Client: My target is the ERAP1-like C-terminal domain-containing protein from Bdelloidea, possibly just one domain of it, and my starting design is a 94-residue minibinder.

Target: MSSTCSFINTKTKFGWDTKENENPLVVMLRPMILNMMGKSDDKAVINEAKRRFQCHLNGDLIDPNIREAVYAICSRYGDESTQEELRKLYKAADMTEEKVRLLRAMGQSVDPNIIEKTLQFIFESDDVRMQDSPLGLVGCTSSRIGRDIAWKFLQNDWLKLAERFGEKSRFLIRFCEVNLIEEKLISVKIYSVENLNFYINHEAFVEINWNSQ

Starting design: GEEQEAADDAELERLLRKFLARLNRKERLYQEYNDLHDRKPALEEDGDADEDELQAVKAQIAVALPLAVQALKDYRNAEDEVDDHFREIDRRNA

A model of the two together, with the target as the first chain:
């Protein structure tokens, strides 16, 4: 997908809306760029995302191509009422693609209390299917603070989660091995080893630990 | 001016190409890691697998894990570079 070049110009604002006969690479990049600009605290992007989210709640629906980016920016810069609206949209959605957008986006908050409530919604509510919970975890671990909170959540609730997930708990272990554990093993090896062995099976930890020898 | 805007656009294009390459590599290496992990229990449940094959898969997992971890770090660093570029442009234009 990297064969296209020279699509950026000196007046580069992709805008929010897909244009007629637009280069497919630009269409794919638009939501990524909007999300990155929001994360870099671009006030115009943040304010427009919030405006479009309110229109969406009032029935003027966001274009699917940029919808997840709008949800993610609003989650990042919103409060608990914003998260409640995202959860309501999730419960009301009937299309798998829309549920996936919402799960990935609702974790983008940087408020520790909101992240923890979001993890509880993802893993403990009857509204989120067990097979979809990893998508919400991906969202919640996009930030450093989200990774710290998700790690503590998984440690504290691991026995319950492992029982619920059964053999599918292997996906959670793999996610932790790649996304979370390296940061923890670097900081406090002995303490992290005890917590890991208590909450995640011993074989997964042994496979990770050879990298820190 | 126009010279600075052209330089900013060229740098943004460079950073976006890097970001896309790191994203693709991260997704591929994580998928390869997951595929190996799916193969391990399949071999353990299939009574036909021998011990040498199982040990080979375990060795492949041990190689694949640090590659997936590093690919994720590289992806996050590339994303941070794009974010930093946007922040610098905004700072200059404020």
């Amino acid at each position: 997908m990297s064969s296209t070049c020279s699509f950026i110009n000196t007046k580069t604002k992709f805008g929010w809306d897909t244009k007629e006969n637009e280069n497919p690479l630009v269409v794919m990049l638009r939501p990524m760029i909007l999300n990155m600009m929001g994360k870099s605290d671009d006030k115009a992007v943040i304010n427009e995302a919030k405006r479009r989210f309110q229109c969406h709640l009032n029935g003027d629906l966001i274009d699917p191509n940029i919808r997840e980016a709008v949800y993610a920016i609003c989650s990042r810069y919103g409060d608990e009422s914003t998260q409640e609206e995202l959860r309501k949209l999730y419960k009301a959605a009937d299309m798998t693609e829309e549920k996936v957008r919402l799960l990935r986006a609702m974790g983008q908050s940087v408020d520790p209390n909101i992240i923890e409530k979001t993890l509880q919604f993802i893993f403990e509510s009857d509204d989120v299917r067990m097979q979809d919970s990893p998508l919400g975890l991906v969202g919640c671990t996009s930030s450093r603070i989200g990774r710290d909170i998700a790690w503590k959540f998984l440690q504290n609730d691991w026995l319950k989660l492992a029982e619920r997930f059964g053999e599918k708990s292997r996906f959670l272990i793999r996610f932790c091995e790649v996304n979370l554990i390296e940061e923890k093993l670097i900081s406090v090896k002995i303490y992290s080893v005890e917590n890991l062995n208590f909450y995640i099976n011993h074989e997964a930890f042994v496979e990770i630990n050879w990298n820190s020898q | 001016g126009e010279e600075q805007e052209a330089a900013d656009d060229a740098e943004l294009e460079r950073l976006l190409r890097k970001f896309l390459a790191r994203l693709n590599r991260k997704e591929r290496l994580y998928q390869e890691y997951n595929d190996l992990h799916d193969r391990k229990p399949a071999l353990e449940e299939d009574g036909d697998a021998d011990e040498d094959e199982l040990q080979a898969v375990k060795a492949q997992i041990a190689v694949a894990l640090p590659l997936a971890v590093q690919a994720l770090k590289d992806y996050r660093n590339a994303e941070d570079e794009v974010d930093d570029h946007f922040r610098e442009i905004d700072r200059r234009n404020a």

How does the binder sit?

Consultant: The structures and the changes in binding are all computed predictions, unconfirmed by measurement. The binder lays two helices across two patches of the target. At one, binder L16, F19, L20, V82 and F86 cover a nonpolar surface formed by target I8, M28, L29, I33, M36 and M37. At the other, binder Y30, Y33, A68, V69 and L72 gather around target V178. Charged residues line the edges, where binder D38 pairs with target R174 and binder E79 with target K39.

Client: Binder K73, on the second helix, rests against target E182 and forms a salt bridge with it. What does K73->Y do?

Consultant: It is predicted to diminish binding greatly. The mutant cannot be placed on the target with confidence, so there are no reliable new contacts to explain the drop. Either the lost charge or the bulky ring could be responsible, and this mutant alone cannot separate them. The starting design remains the best design so far.

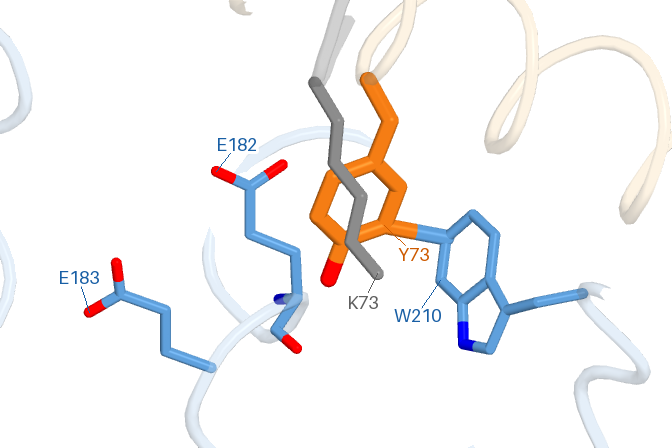
Binder mutation K73->Y, with the old side chain in gray, the new one in orange, and target E182, E183 and W210 in blue. The close-ups each come from a single predicted structure, whose polar contacts are dashed; the text follows the consensus of the predictions, so the two can differ.

Client: On the first helix, binder L20 lies against target M28 and L29. How does L20->A fare?

Consultant: This mutation is predicted to diminish binding, so the leucine stays. Alanine only grazes target L29 and no longer reaches M28. Nearby, binder F19 picks up target M32, while binder E13 stops resting on target S6. The likely cost is that a methyl group leaves uncovered some of the nonpolar surface that leucine shields from water.

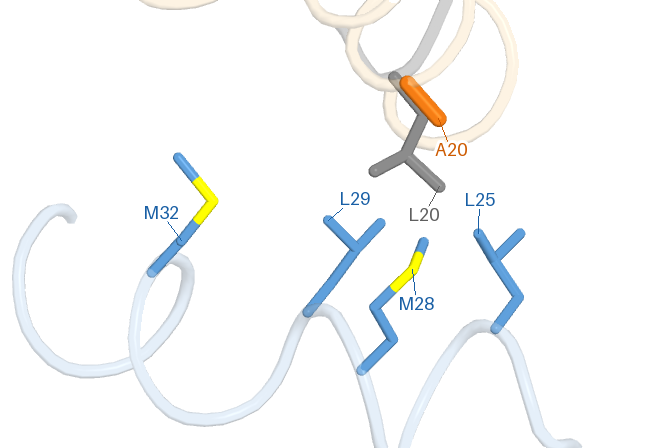
Binder mutation L20->A, shown with target L25, M28, L29 and M32.

Client: What about A6->Q? That alanine is early in the binder's first helix and has no lasting contact with the target.

Consultant: Predicted binding is essentially unchanged. Glutamine finds no steady partner either, which suggests that its extra length and polar amide have nothing to engage here. The mutation is not carried forward.

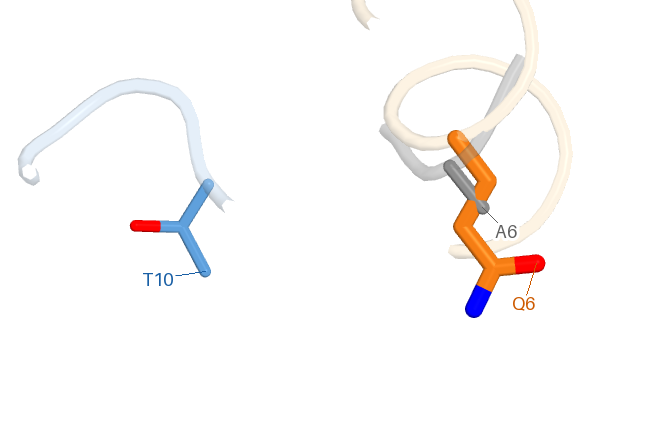
Binder mutation A6->Q, shown with target T10.

Client: Next door, binder E5 brushes target T10 and K11. What happens with E5->D?

Consultant: Binding is expected to stay about the same, and E5 is retained. Aspartate keeps the negative charge on a shorter side chain and has only a faint contact with target T10. Such glancing contacts at the rim probably contribute little with either residue.

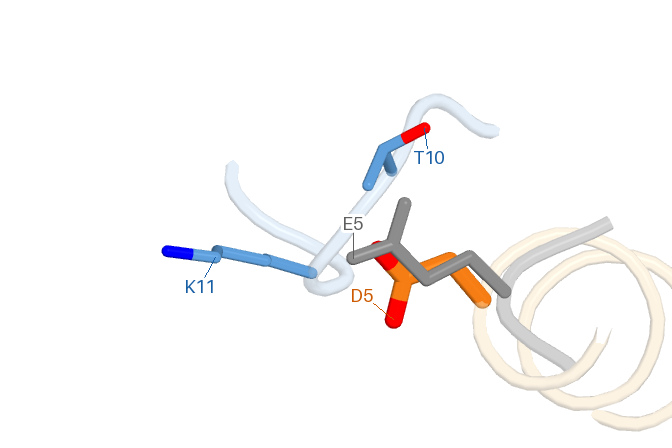
Binder mutation E5->D, shown with target T10 and K11.

Client: Binder P41, toward the far end of the first helix, sits against target R170. What is the prediction for P41->D?

Consultant: It is predicted to boost binding, and this mutant becomes the best design so far. Aspartate still lies against target R170 and now forms salt bridges with R170 and R174, although the backbone of binder H37 loses its hydrogen bond to R174. Two explanations are plausible. A negative side chain suits this pair of arginines, and replacing proline, which lacks a backbone amide hydrogen, may let the helix form more regularly.

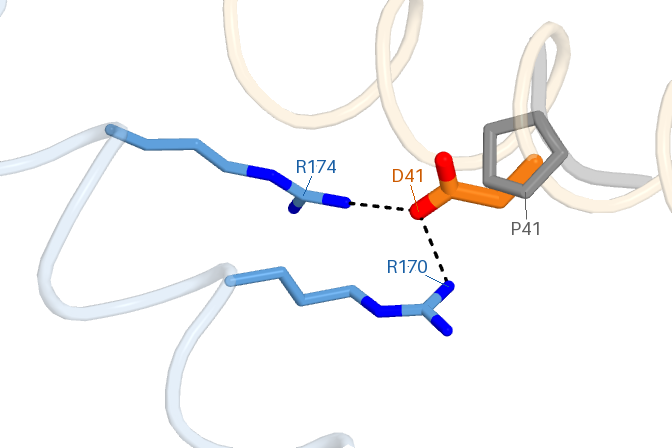
Binder mutation P41->D, shown with target R170 and R174.

Client: With that carried forward, binder N34 on the first helix hydrogen-bonds to target R174. Does N34->Q matter?

Consultant: It makes no appreciable difference to predicted binding, so N34 stays. The longer glutamine loses the hydrogen bond and merely skims target F171 and R174. That bond may be dispensable because binder D38 and D41 already engage the same arginine.

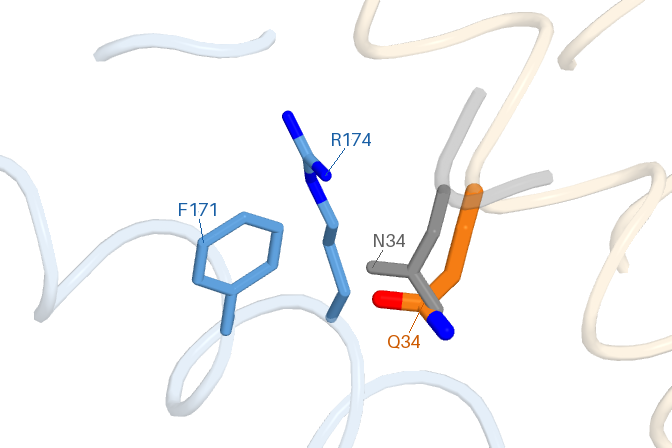
Binder mutation N34->Q, shown with target F171 and R174.

Client: Back at the methionine-rich patch, binder F19 on the first helix leans on target M36. How about F19->W?

Consultant: Modelled binding holds level, and the mutation is not kept. Tryptophan spans target M32 and M36. Binder L16 gains contact with target L29, binder L23 with target M32, and binder K73 regains its salt bridge to target E182, while binder D90 is no longer close to the like-charged target D42. Against that, hydrogen bonds disappear between binder E13 and target S6 and between binder R87 and the backbone of target K39. The gains and losses may simply cancel.

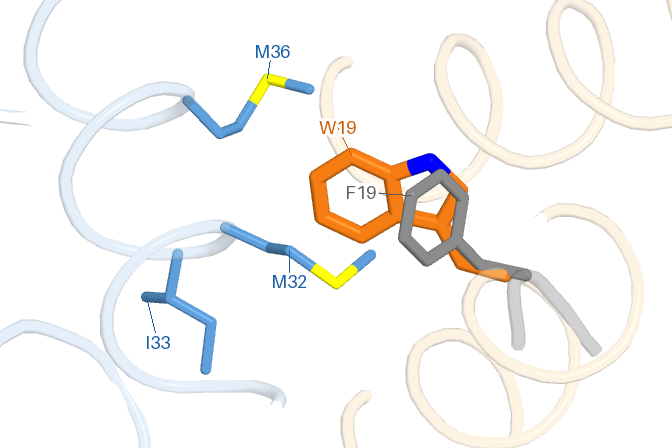
Binder mutation F19->W, shown with target M32, I33 and M36.

Client: And F19->I, which puts a branched aliphatic side chain in place of that ring on target M36?

Consultant: Again, little change in binding is predicted, and F19 remains. Isoleucine also reaches target M32 and M36. Elsewhere, binder L16 meets target L29, and target S40 gains a hydrogen bond from binder D83 and contact with binder F86. Since phenylalanine, tryptophan and isoleucine fare alike, this position seems to accept varied nonpolar shapes, aromatic or not.

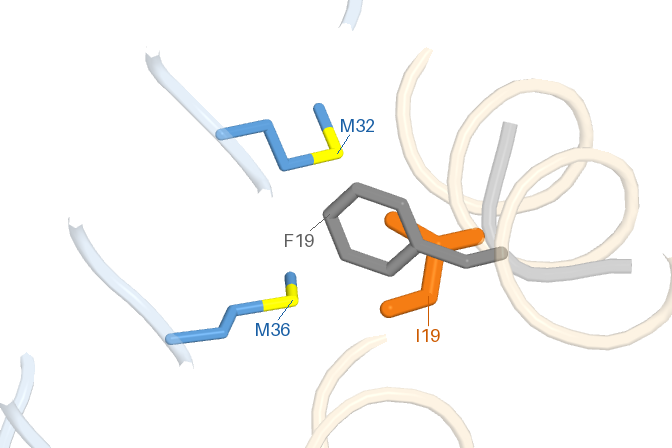
Binder mutation F19->I, shown with target M32 and M36.

Client: In the best design so far, binder K73 makes only slight contact with target E182. What does K73->N give?

Consultant: It is predicted to leave binding much as it is, and is not adopted. Asparagine has no persistent contact with the target, so a positive charge appears unnecessary here. That points to tyrosine's bulk or aromatic character as the likelier trouble in K73->Y, though the comparison is imperfect because that mutant lacks P41->D.

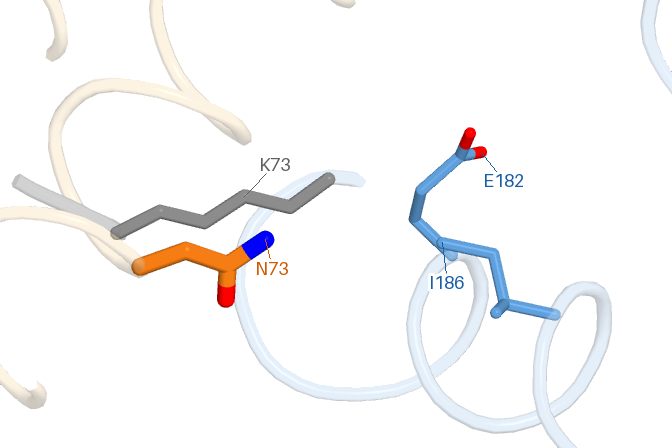
Binder mutation K73->N, shown with target E182 and I186.

Client: Binder Y33, on the first helix, contacts target R174 and V178 and hydrogen-bonds to E177. What if Y33->F removes its hydroxyl?

Consultant: Computed binding scarcely moves, so the tyrosine stays. Phenylalanine holds on to target V178 alone, and binder N34 loses its hydrogen bond to target R174. Meanwhile, binder Y30 gains one to target N179, and binder E5 settles against target T10. The ring's contact with V178 may matter more than the hydroxyl, or the new contacts may compensate.

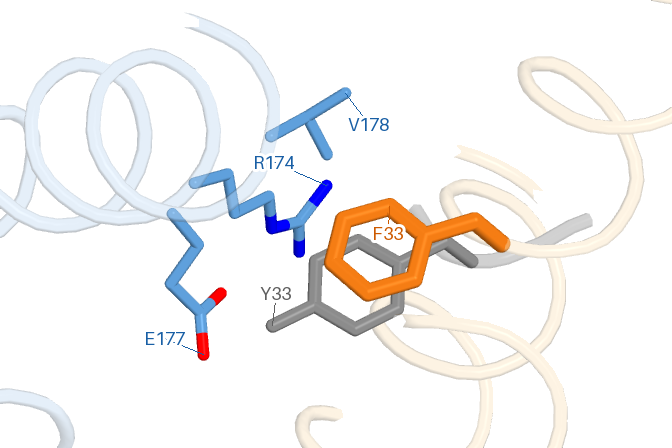
Binder mutation Y33->F, shown with target R174, E177 and V178.

Client: Binder D41 has those salt bridges to target R170 and R174. What comes of reversing its charge with D41->R?

Consultant: Binding is predicted to be about equal, and the aspartate is kept. Arginine lies against target R170 despite their like charges and finds a salt bridge with target E167. Binder V69 also shifts from target E182 to I181. With both acidic and basic residues within reach, this edge of the target apparently offers a partner for either charge.

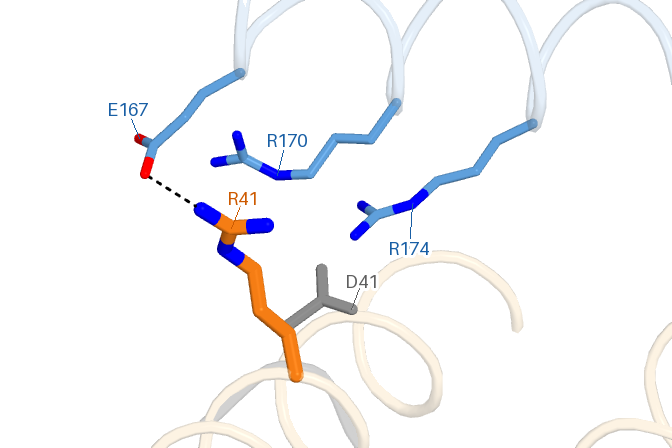
Binder mutation D41->R, shown with target E167, R170 and R174.

Client: And D41->T, which swaps the same salt-bridging aspartate for a neutral residue?

Consultant: That too leaves predicted binding roughly where it is, so binder D41 stays. Threonine has only a light touch on target R174 and no salt bridge. Negative, positive and neutral residues thus perform similarly, which suggests that the gain from P41->D owes more to removing proline from the helix than to pairing charges.

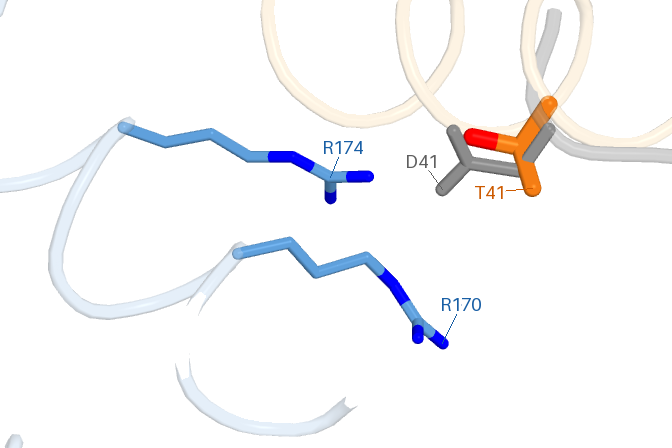
Binder mutation D41->T, shown with target R170 and R174.

Client: Near the end of the second helix, binder D90 sits close to target D42, which is also negative. How does D90->R do?

Consultant: The mutation is predicted to boost binding, and it joins P41->D in the best design so far. Arginine lies against target D42, forms a salt bridge with it, and hydrogen-bonds to both the side chain and the backbone of target S40. Binder L20 also gains contact with target M32. Turning repulsion into attraction is the likely reason, although this mutant cannot tell us how much comes from losing aspartate and how much from adding arginine.

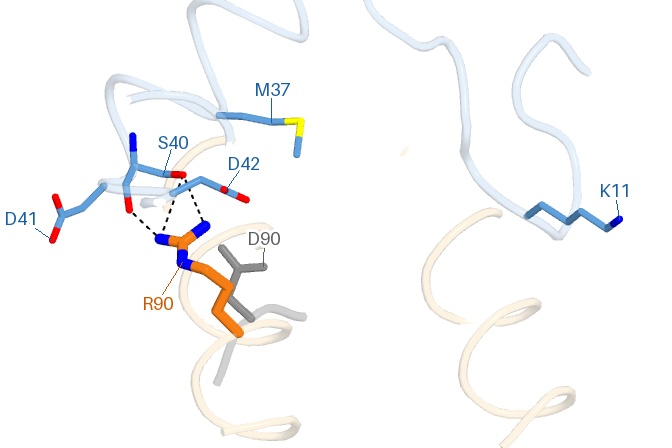
Binder mutation D90->R, shown with target K11, M37, S40, D41 and D42.

Client: Binder E13, on the first helix, now lies along the target loop at S6, F7 and I8, with a hydrogen bond to S6. What about E13->Y?

Consultant: No real shift in binding is expected, and E13 is retained. Tyrosine makes no stable contact with the target, and binder L20 loses its hold on target M28 and L29. The contacts do not explain why these losses are tolerated, especially given the predicted cost of L20->A.

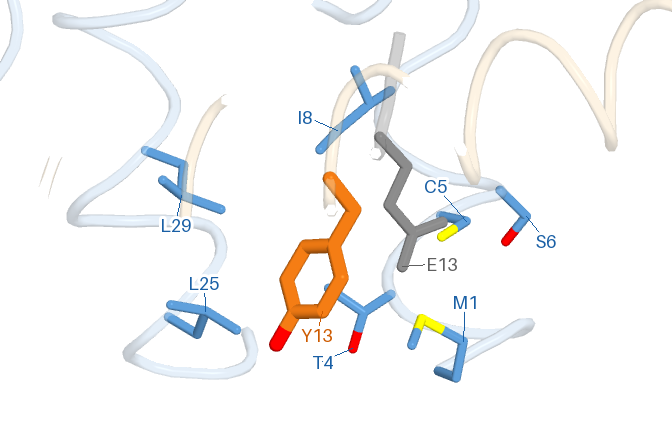
Binder mutation E13->Y, shown with target residues including S6, I8, L25 and L29.

Client: On the second helix, binder V69 nestles against target V178 and I181. What does V69->M change?

Consultant: Predicted binding is comparable, so the valine stays. Methionine keeps target V178 and trades I181 for E182. Both side chains are nonpolar and both cover V178, which is probably what this position mainly supplies.

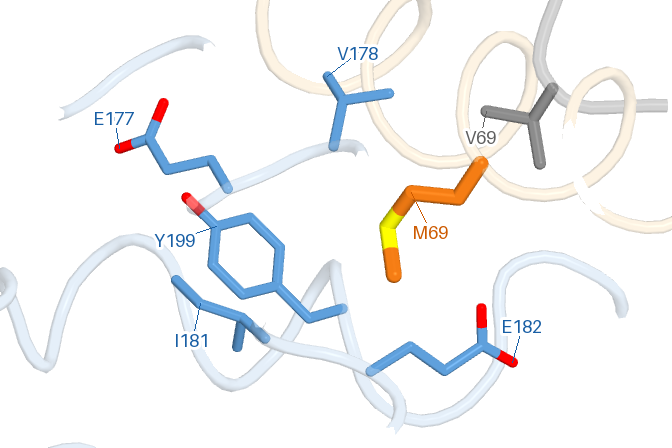
Binder mutation V69->M, shown with target E177, V178, I181, E182 and Y199.

Client: Binder R17, on the first helix, rests on target F7. How does R17->Y turn out?

Consultant: It is predicted to be neutral for binding and is not carried forward. Tyrosine does not settle against target F7 or any other target residue, and binder E13 loses its contact with F7 as well. This suggests that covering that loop residue adds little.

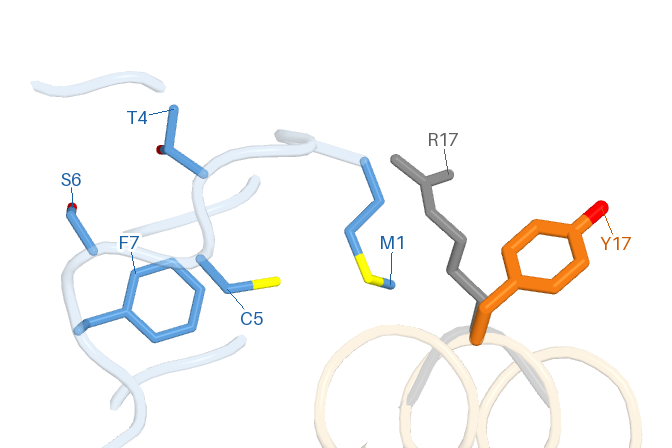
Binder mutation R17->Y, shown with target M1, T4, C5, S6 and F7.

Client: Which design comes out best overall?

Consultant: The one carrying P41->D + D90->R. Together these mutations are predicted to boost binding greatly over the starting design, and the interface is modelled with confidence.

Final design: GEEQEAADDAELERLLRKFLARLNRKERLYQEYNDLHDRKDALEEDGDADEDELQAVKAQIAVALPLAVQALKDYRNAEDEVDDHFREIRRRNA

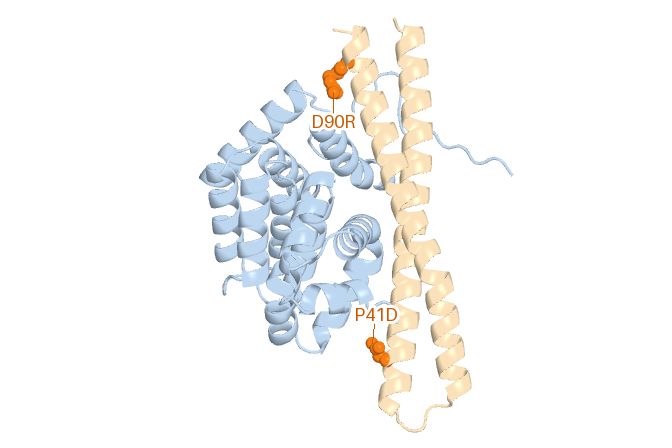
The whole final complex, with the target in pale blue, the binder in pale orange and the side chains from P41->D + D90->R as orange spheres.

Client: So what does this target want from a binder?

Consultant: The predictions favor nonpolar cover on both patches. Binder L16, F19, L20, V82 and F86 carry the methionine-rich one, where position 20 prefers leucine to alanine and position 19 accepts several large nonpolar side chains. Binder Y30, Y33, L65, A68, V69 and L72 surround target V178, with tyrosine or phenylalanine serving at 33 and valine or methionine at 69. The other positions in these patches are not varied, so their roles rest on modelled contacts alone.

At the edges, the predictions favor arginine at binder position 90, facing target S40 and D42, and an ordinary helix backbone at binder position 41, where aspartate, arginine and threonine serve about equally. On the binder, they argue against proline at 41, a negative charge at 90, trimming position 20 to alanine, and tyrosine at 73.